# Side-chain swaps in a minibinder for a YlxR family protein

The target is a YlxR family protein from Actinomycetaceae.

Target sequence: MHVAPLPRTCVGCRAKDDRARLVRVAVDASSAVVDERRVLPGRGAWVHPDPACLARALRTRAFDRALRVRGIDVSSLHAWREAIVGGV

Starting binder: DEEGRTPAGREFFKQARIFLRFHRKLNEETLRAIYRFFEENPNATFEDFKIFLESLGIPVDLPRLMRMAAYHLRKFKKLAREARRERAQ

This is the structural model for those sequences.
Amino acid sequence: MHVAPLPRTCVGCRAKDDRARLVRVAVDASSAVVDERRVLPGRGAWVHPDPACLARALRTRAFDRALRVRGIDVSSLHAWREAIVGGV
Amino acid sequence: DEEGRTPAGREFFKQARIFLRFHRKLNEETLRAIYRFFEENPNATFEDFKIFLESLGIPVDLPRLMRMAAYHLRKFKKLAREARRERAQ
Repeated sequence: MHVAPLPRTCVGCRAKDDRARLVRVAVDASSAVVDERRVLPGRGAWVHPDPACLARALRTRAFDRALRVRGIDVSSLHAWREAIVGGV
Repeated sequence: DEEGRTPAGREFFKQARIFLRFHRKLNEETLRAIYRFFEENPNATFEDFKIFLESLGIPVDLPRLMRMAAYHLRKFKKLAREARRERAQ
């Protein structure tokens, strides 16, 4: 049976996609952080691991809305986007 | 926090906190350990840093984790060098 888990919407591009192609972001210590192992409790936001999707989500404060935390610290997500762009 | 008295030193600790929070390992001991590592290893390679991080319980065994570590390795080396120059003034 090749049925994937329920799809999630990328908060950057707003397209539905397989969770296998998305990264979960969750709240930890009042910051939005990548939940690589999908173990953090609570509400999650999903985003493509792609600089354009990350940039759009950060610019529009999409993580604030998705995580229900106004003004959430997204500094580690900015670092992640920069690592993708500059990491070659 | 009294550690970052120079501009580059303050930025180093800001970046160290971001990195350690990403890995859910932020505390005073790990923060000081990162600072000491780059003071003692100004030319650290990625493998040196990976071994060090593993000793702190921070695995870098997935592509995204490796990318974050490589990114921060470059930042930490630069900032530590800059902070040393600032202190020499």

All structures and binding outcomes here come from computational prediction, and none is measured.

## Step 1: H72V

The H72V variant is predicted to bind the target far worse than the starting design, which remains the running best. H72, in binder helix 4, only grazes the target's A79, yet with valine the binder has no reliable placement. So light a contact does not explain the loss.

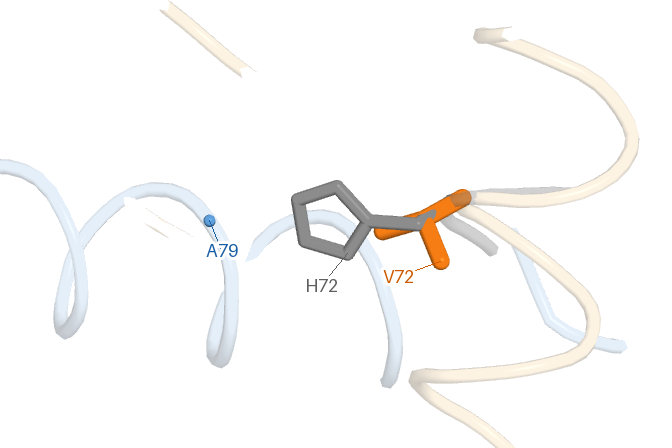
H72V laid onto the earlier pose near target A79, with the old side chain gray, the new one orange and target residues blue. In every panel, a dashed line is a polar contact in that particular model; the text counts only contacts that most of the models share.

## Step 2: R74N

Binding-wise, R74N is predicted to be severely impaired, and it is dropped. The helix 4 arginine brushes the target's G86 and G87, while the asparagine variant finds no convincing pose. Asparagine's poor fit in helices may matter more than those faint contacts.

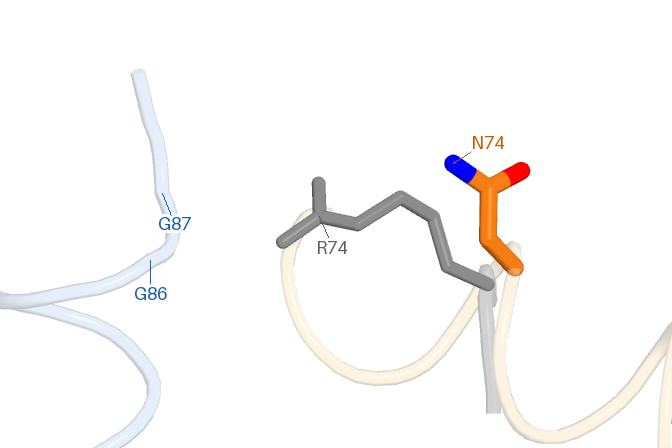
R74N laid onto the earlier pose, beside target G86 and G87.

## Step 3: K75M

Introducing K75M is expected to lower binding sharply, so the lysine stays. From helix 4, it forms a salt bridge with the target's E82. Methionine has similar reach but no charge, which may be why the modelled complex becomes uncertain.

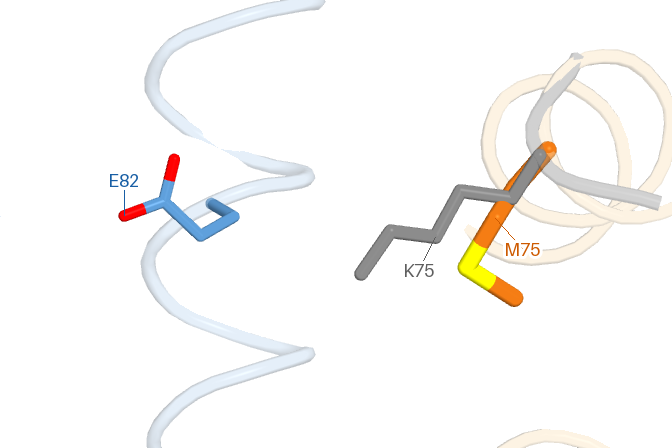
K75M with target E82.

## Step 4: L65Y

The L65Y variant is a better predicted binder than the running best, and replaces it. Leucine at this helix 4 position hardly reaches the target's R37. Tyrosine hydrogen-bonds to that arginine and rests against the target's E36. A ring with a polar tip seems well suited to this charged loop.

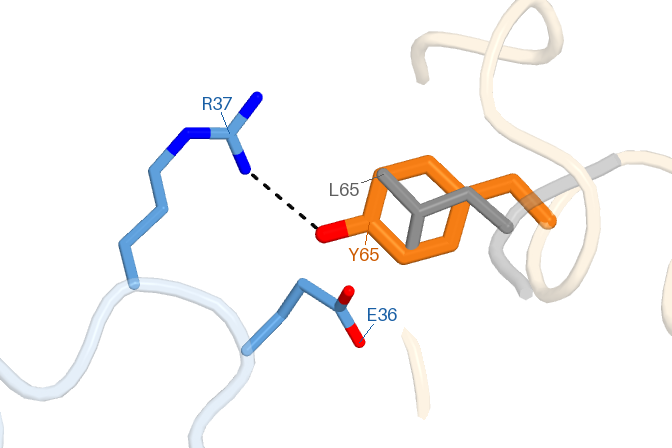
L65Y with target E36 and R37.

## Step 5: Y65R

Predicted binding is badly impaired by Y65R, so tyrosine is kept. Its packing on the target's E36 and hydrogen bond to R37 give way to an unreliable pose. Arginine could in principle pair with the glutamate, but it lacks the ring and may be repelled by the target's R37.

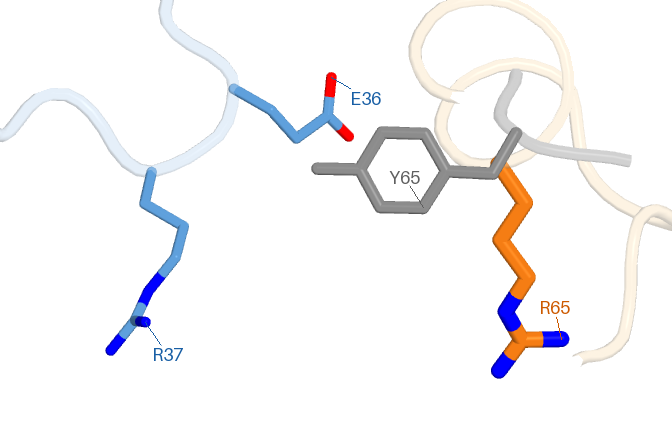
Y65R with target E36 and R37.

## Step 6: R64I and R67K

Introducing R64I and R67K, both in helix 4, is predicted to raise binding, and both carry forward. The binder's R64 has a salt bridge with the target's E36 and lies against W80. Isoleucine gives up the charge pair and packs against the target's V34, E36 and W80.

Meanwhile, the binder's R67 leans on the target's A83, I84 and V88, whereas lysine only skims the first two. A better hydrophobic fit at position 64 is plausible, but neither swap is tested alone.

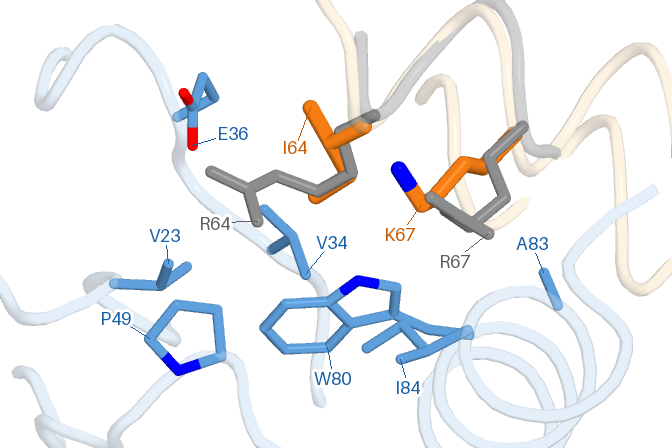
R64I and R67K among target V23, V34, E36, P49, W80, A83 and I84.

## Step 7: D61W and Y71W

The variant with D61W and Y71W is modelled as a much worse binder than the running best, and is set aside. In a binder loop, position 61 trades a salt bridge with the target's R37 for packing. In helix 4, W71 keeps tyrosine's contacts with the target's E82 and A83 and adds G86.

Elsewhere, binder L62 gains target R37, and binder I64 gains target V23 and a backbone hydrogen bond to E36. Extra contacts evidently need not mean a better design. The lost salt bridge may outweigh them, though either swap could be responsible.

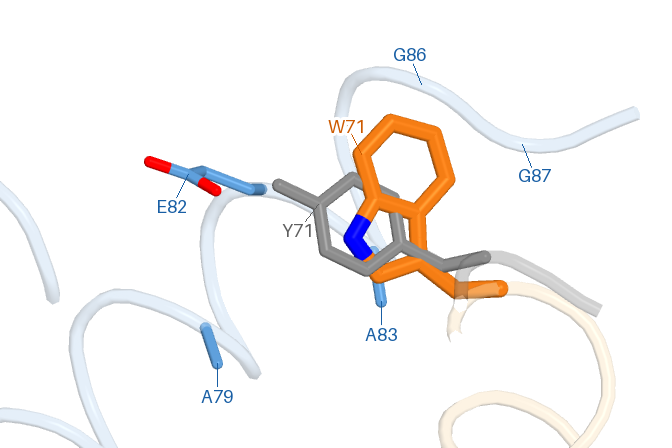
Y71W with target A79, E82, A83, G86 and G87.

## Step 8: Y71K

Binding-wise, Y71K is predicted to be heavily impaired, and it is discarded. Tyrosine lies across E82 and A83 on a target helix, while lysine leaves the binder without a dependable pose. A possible charge pair with the glutamate appears to be no substitute for the ring's broad surface.

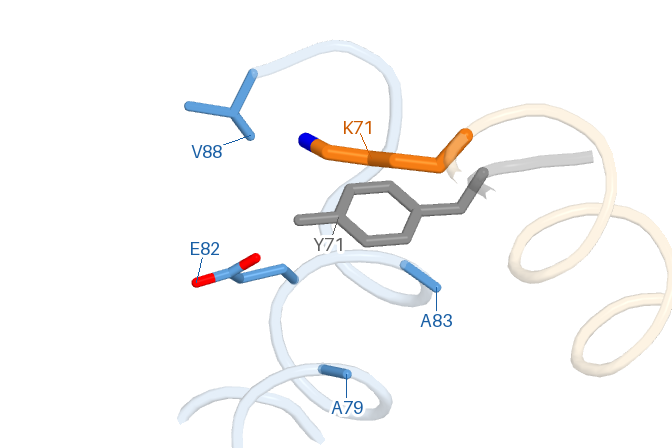
Y71K with target A79, E82, A83 and V88.

## Step 9: N43D

Introducing N43D is expected to leave binding about the same, and the running best stands. Neither residue at this binder loop position makes lasting contact with the target, which probably explains why the added charge matters little.

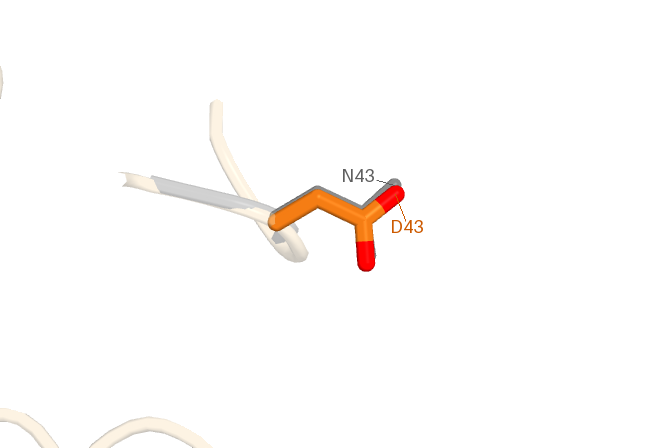
N43D, with no target residue near enough to draw.

## Step 10: L62S

The L62S variant is predicted to bind better and becomes the running best. Leucine in this binder loop rests on the target's E36, whereas serine hydrogen-bonds to it. A small hydroxyl plausibly suits a carboxylate better than a greasy side chain does. The binder's I64 also shifts its packing from the target's V34 to V23.

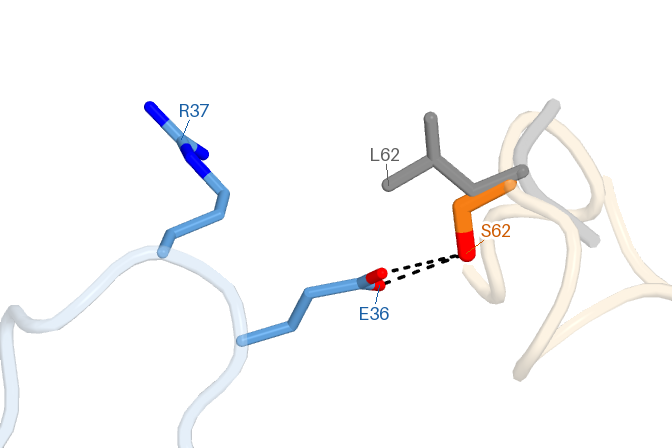
L62S with target E36 and R37.

## Step 11: R32E and A33E

With R32E and A33E, predicted binding is essentially unchanged, and the pair is not kept. Both positions lie in binder helix 2 and have no persistent target contact before or after. A hydrogen bond appears between binder R21 and target S31, without evident benefit.

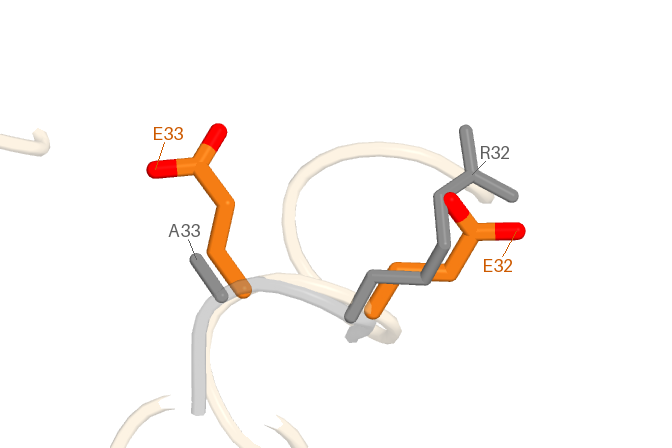
R32E and A33E, with no target residue close enough to show.

## Step 12: R24G

Introducing R24G is predicted to raise binding, giving a new running best. The arginine, in a binder loop, packs against the target's D28, V33 and L40, while glycine just brushes the first two.

The gains appear elsewhere. Binder F22 forms a backbone-to-backbone hydrogen bond with V34 on a target strand, binder P59 meets target R37, and binder Y65 hydrogen-bonds to the backbone of target E36. Binder I18 and I64 lose the target's S76 and V23, respectively. Removing a bulky side chain may let the two backbones settle closer together.

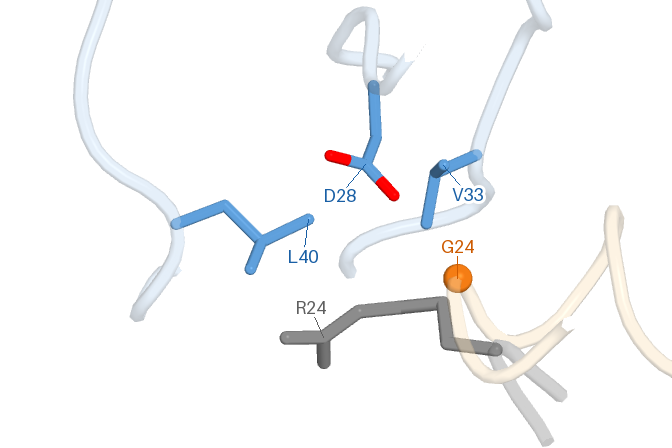
R24G with target D28, V33 and L40.

## Step 13: M68V

The M68V variant is a far weaker predicted binder than the running best, so methionine stays. From helix 4, it spans the target's A79 and W80, while valine reaches only W80.

Binder I64 picks up target V23 and V34, but binder F22 loses its backbone bond to target V34 and its packing on W80, and binder P59 leaves target R37. Shortening one side chain seems to disturb the wider interface.

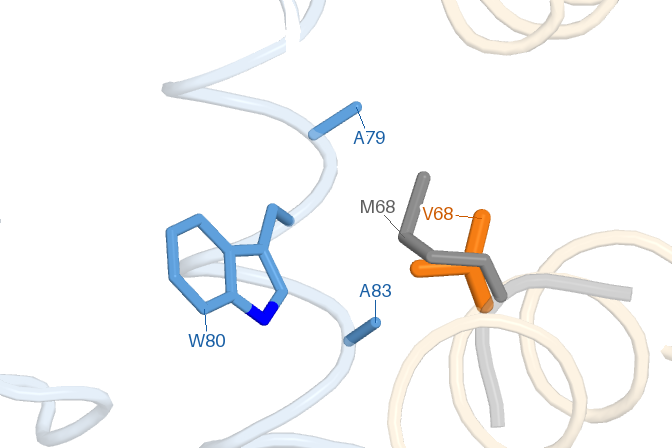
M68V with target A79, W80 and A83.

## Step 14: M68I

Modelled binding is greatly impaired by M68I, which is also rejected. Methionine's contacts with the target's A79 and W80 give way to an uncertain placement. Isoleucine, like valine, is hydrophobic but branches near the backbone, suggesting that this site needs methionine's reach and flexibility.

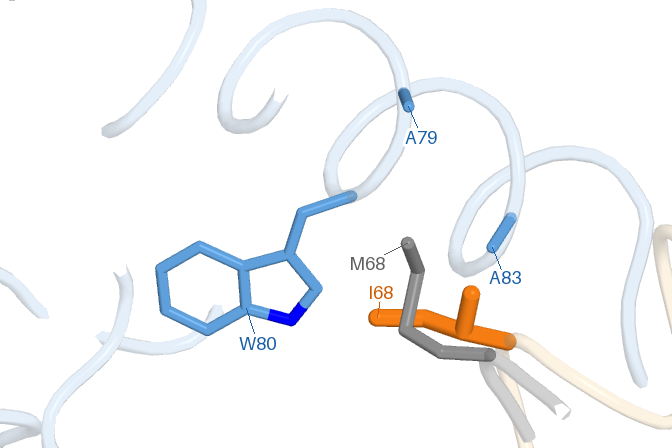
M68I with target A79, W80 and A83.

## Step 15: K75N

Introducing K75N is expected to lower binding steeply, so lysine is retained. By now it only grazes the target's E82. Asparagine makes no lasting contact, while binder I64 gains target V23. These small changes hardly explain the drop, although both replacements tried here remove a positive charge near the glutamate.

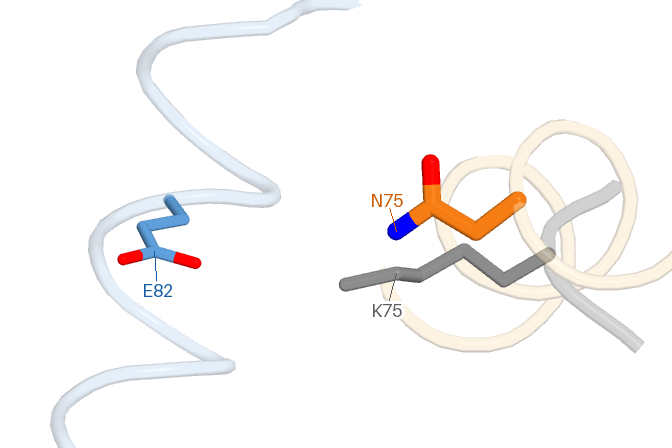
K75N with target E82.

## Step 16: F22I and D61Q

The variant with F22I and D61Q is predicted to bind far worse than the running best, and neither swap is kept. F22, in binder helix 1, packs against the target's V34, S76 and W80 and bonds to the V34 backbone. Binder D61 forms a salt bridge with target R37. With the ring and the charge both gone, no trustworthy pose emerges, and their effects cannot be separated.

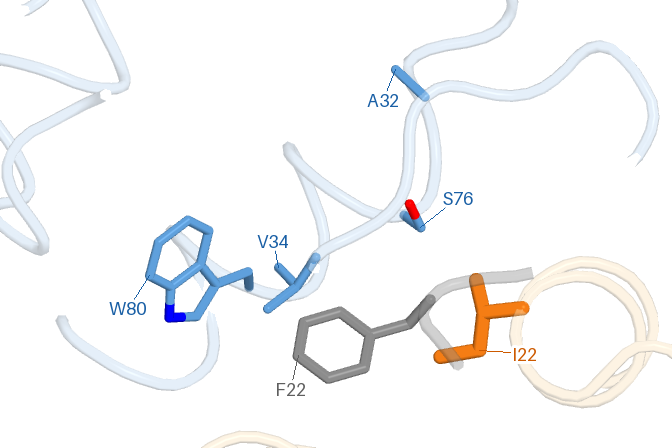
F22I with target A32, V34, S76 and W80.

## Step 17: K67R and M68S

With K67R and M68S, predicted binding is strongly impaired, and the running best holds. In that design, binder K67 sits against the target's A83 and I84, and binder M68 against A79 and W80. The variant cannot be placed with confidence. The other swaps at position 68 make the small serine the likelier cause, though this step does not isolate it.

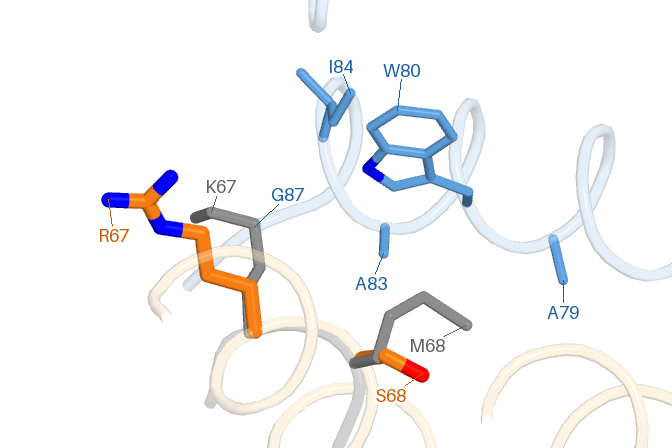
K67R and M68S laid onto the earlier pose, with target A79, W80, A83, I84 and G87.

## The final design

The overall best carries R24G, L62S, R64I, Y65 from the L65Y swap, and R67K. It is predicted to bind far better than the start, with a confidently modelled interface.

Final sequence: DEEGRTPAGREFFKQARIFLRFHGKLNEETLRAIYRFFEENPNATFEDFKIFLESLGIPVDSPIYMKMAAYHLRKFKKLAREARRERAQ

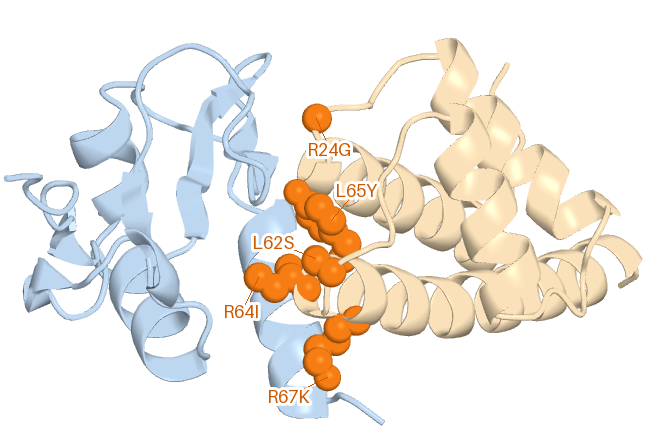
The final complex, with the target pale blue, the binder pale orange and side chains that differ from the start as orange spheres.

## What this target wants from a binder

The predictions favor hydrophobic packing around the target's W80, supplied by the binder's aromatic F22, compact I64 and long, flexible M68. Of these, only M68 is tested alone. Glycine at binder position 24 goes with a backbone hydrogen bond to the target's V34.

At the target's E36 and R37, the predictions favor polar partners on the binder: an acidic D61, a small hydrogen-bonding S62, and Y65, which both packs and hydrogen-bonds. Along the target helix bearing E82, A83 and I84, they favor the binder's Y71 ring and a positive K75, with K67 packing alongside.

On the binder, the predictions argue against shorter or branched residues at 68, positive charges in place of tyrosine at 65 or 71, and neutralizing K75. Lightly contacting positions also deserve care, since H72V and R74N each carry a large predicted cost.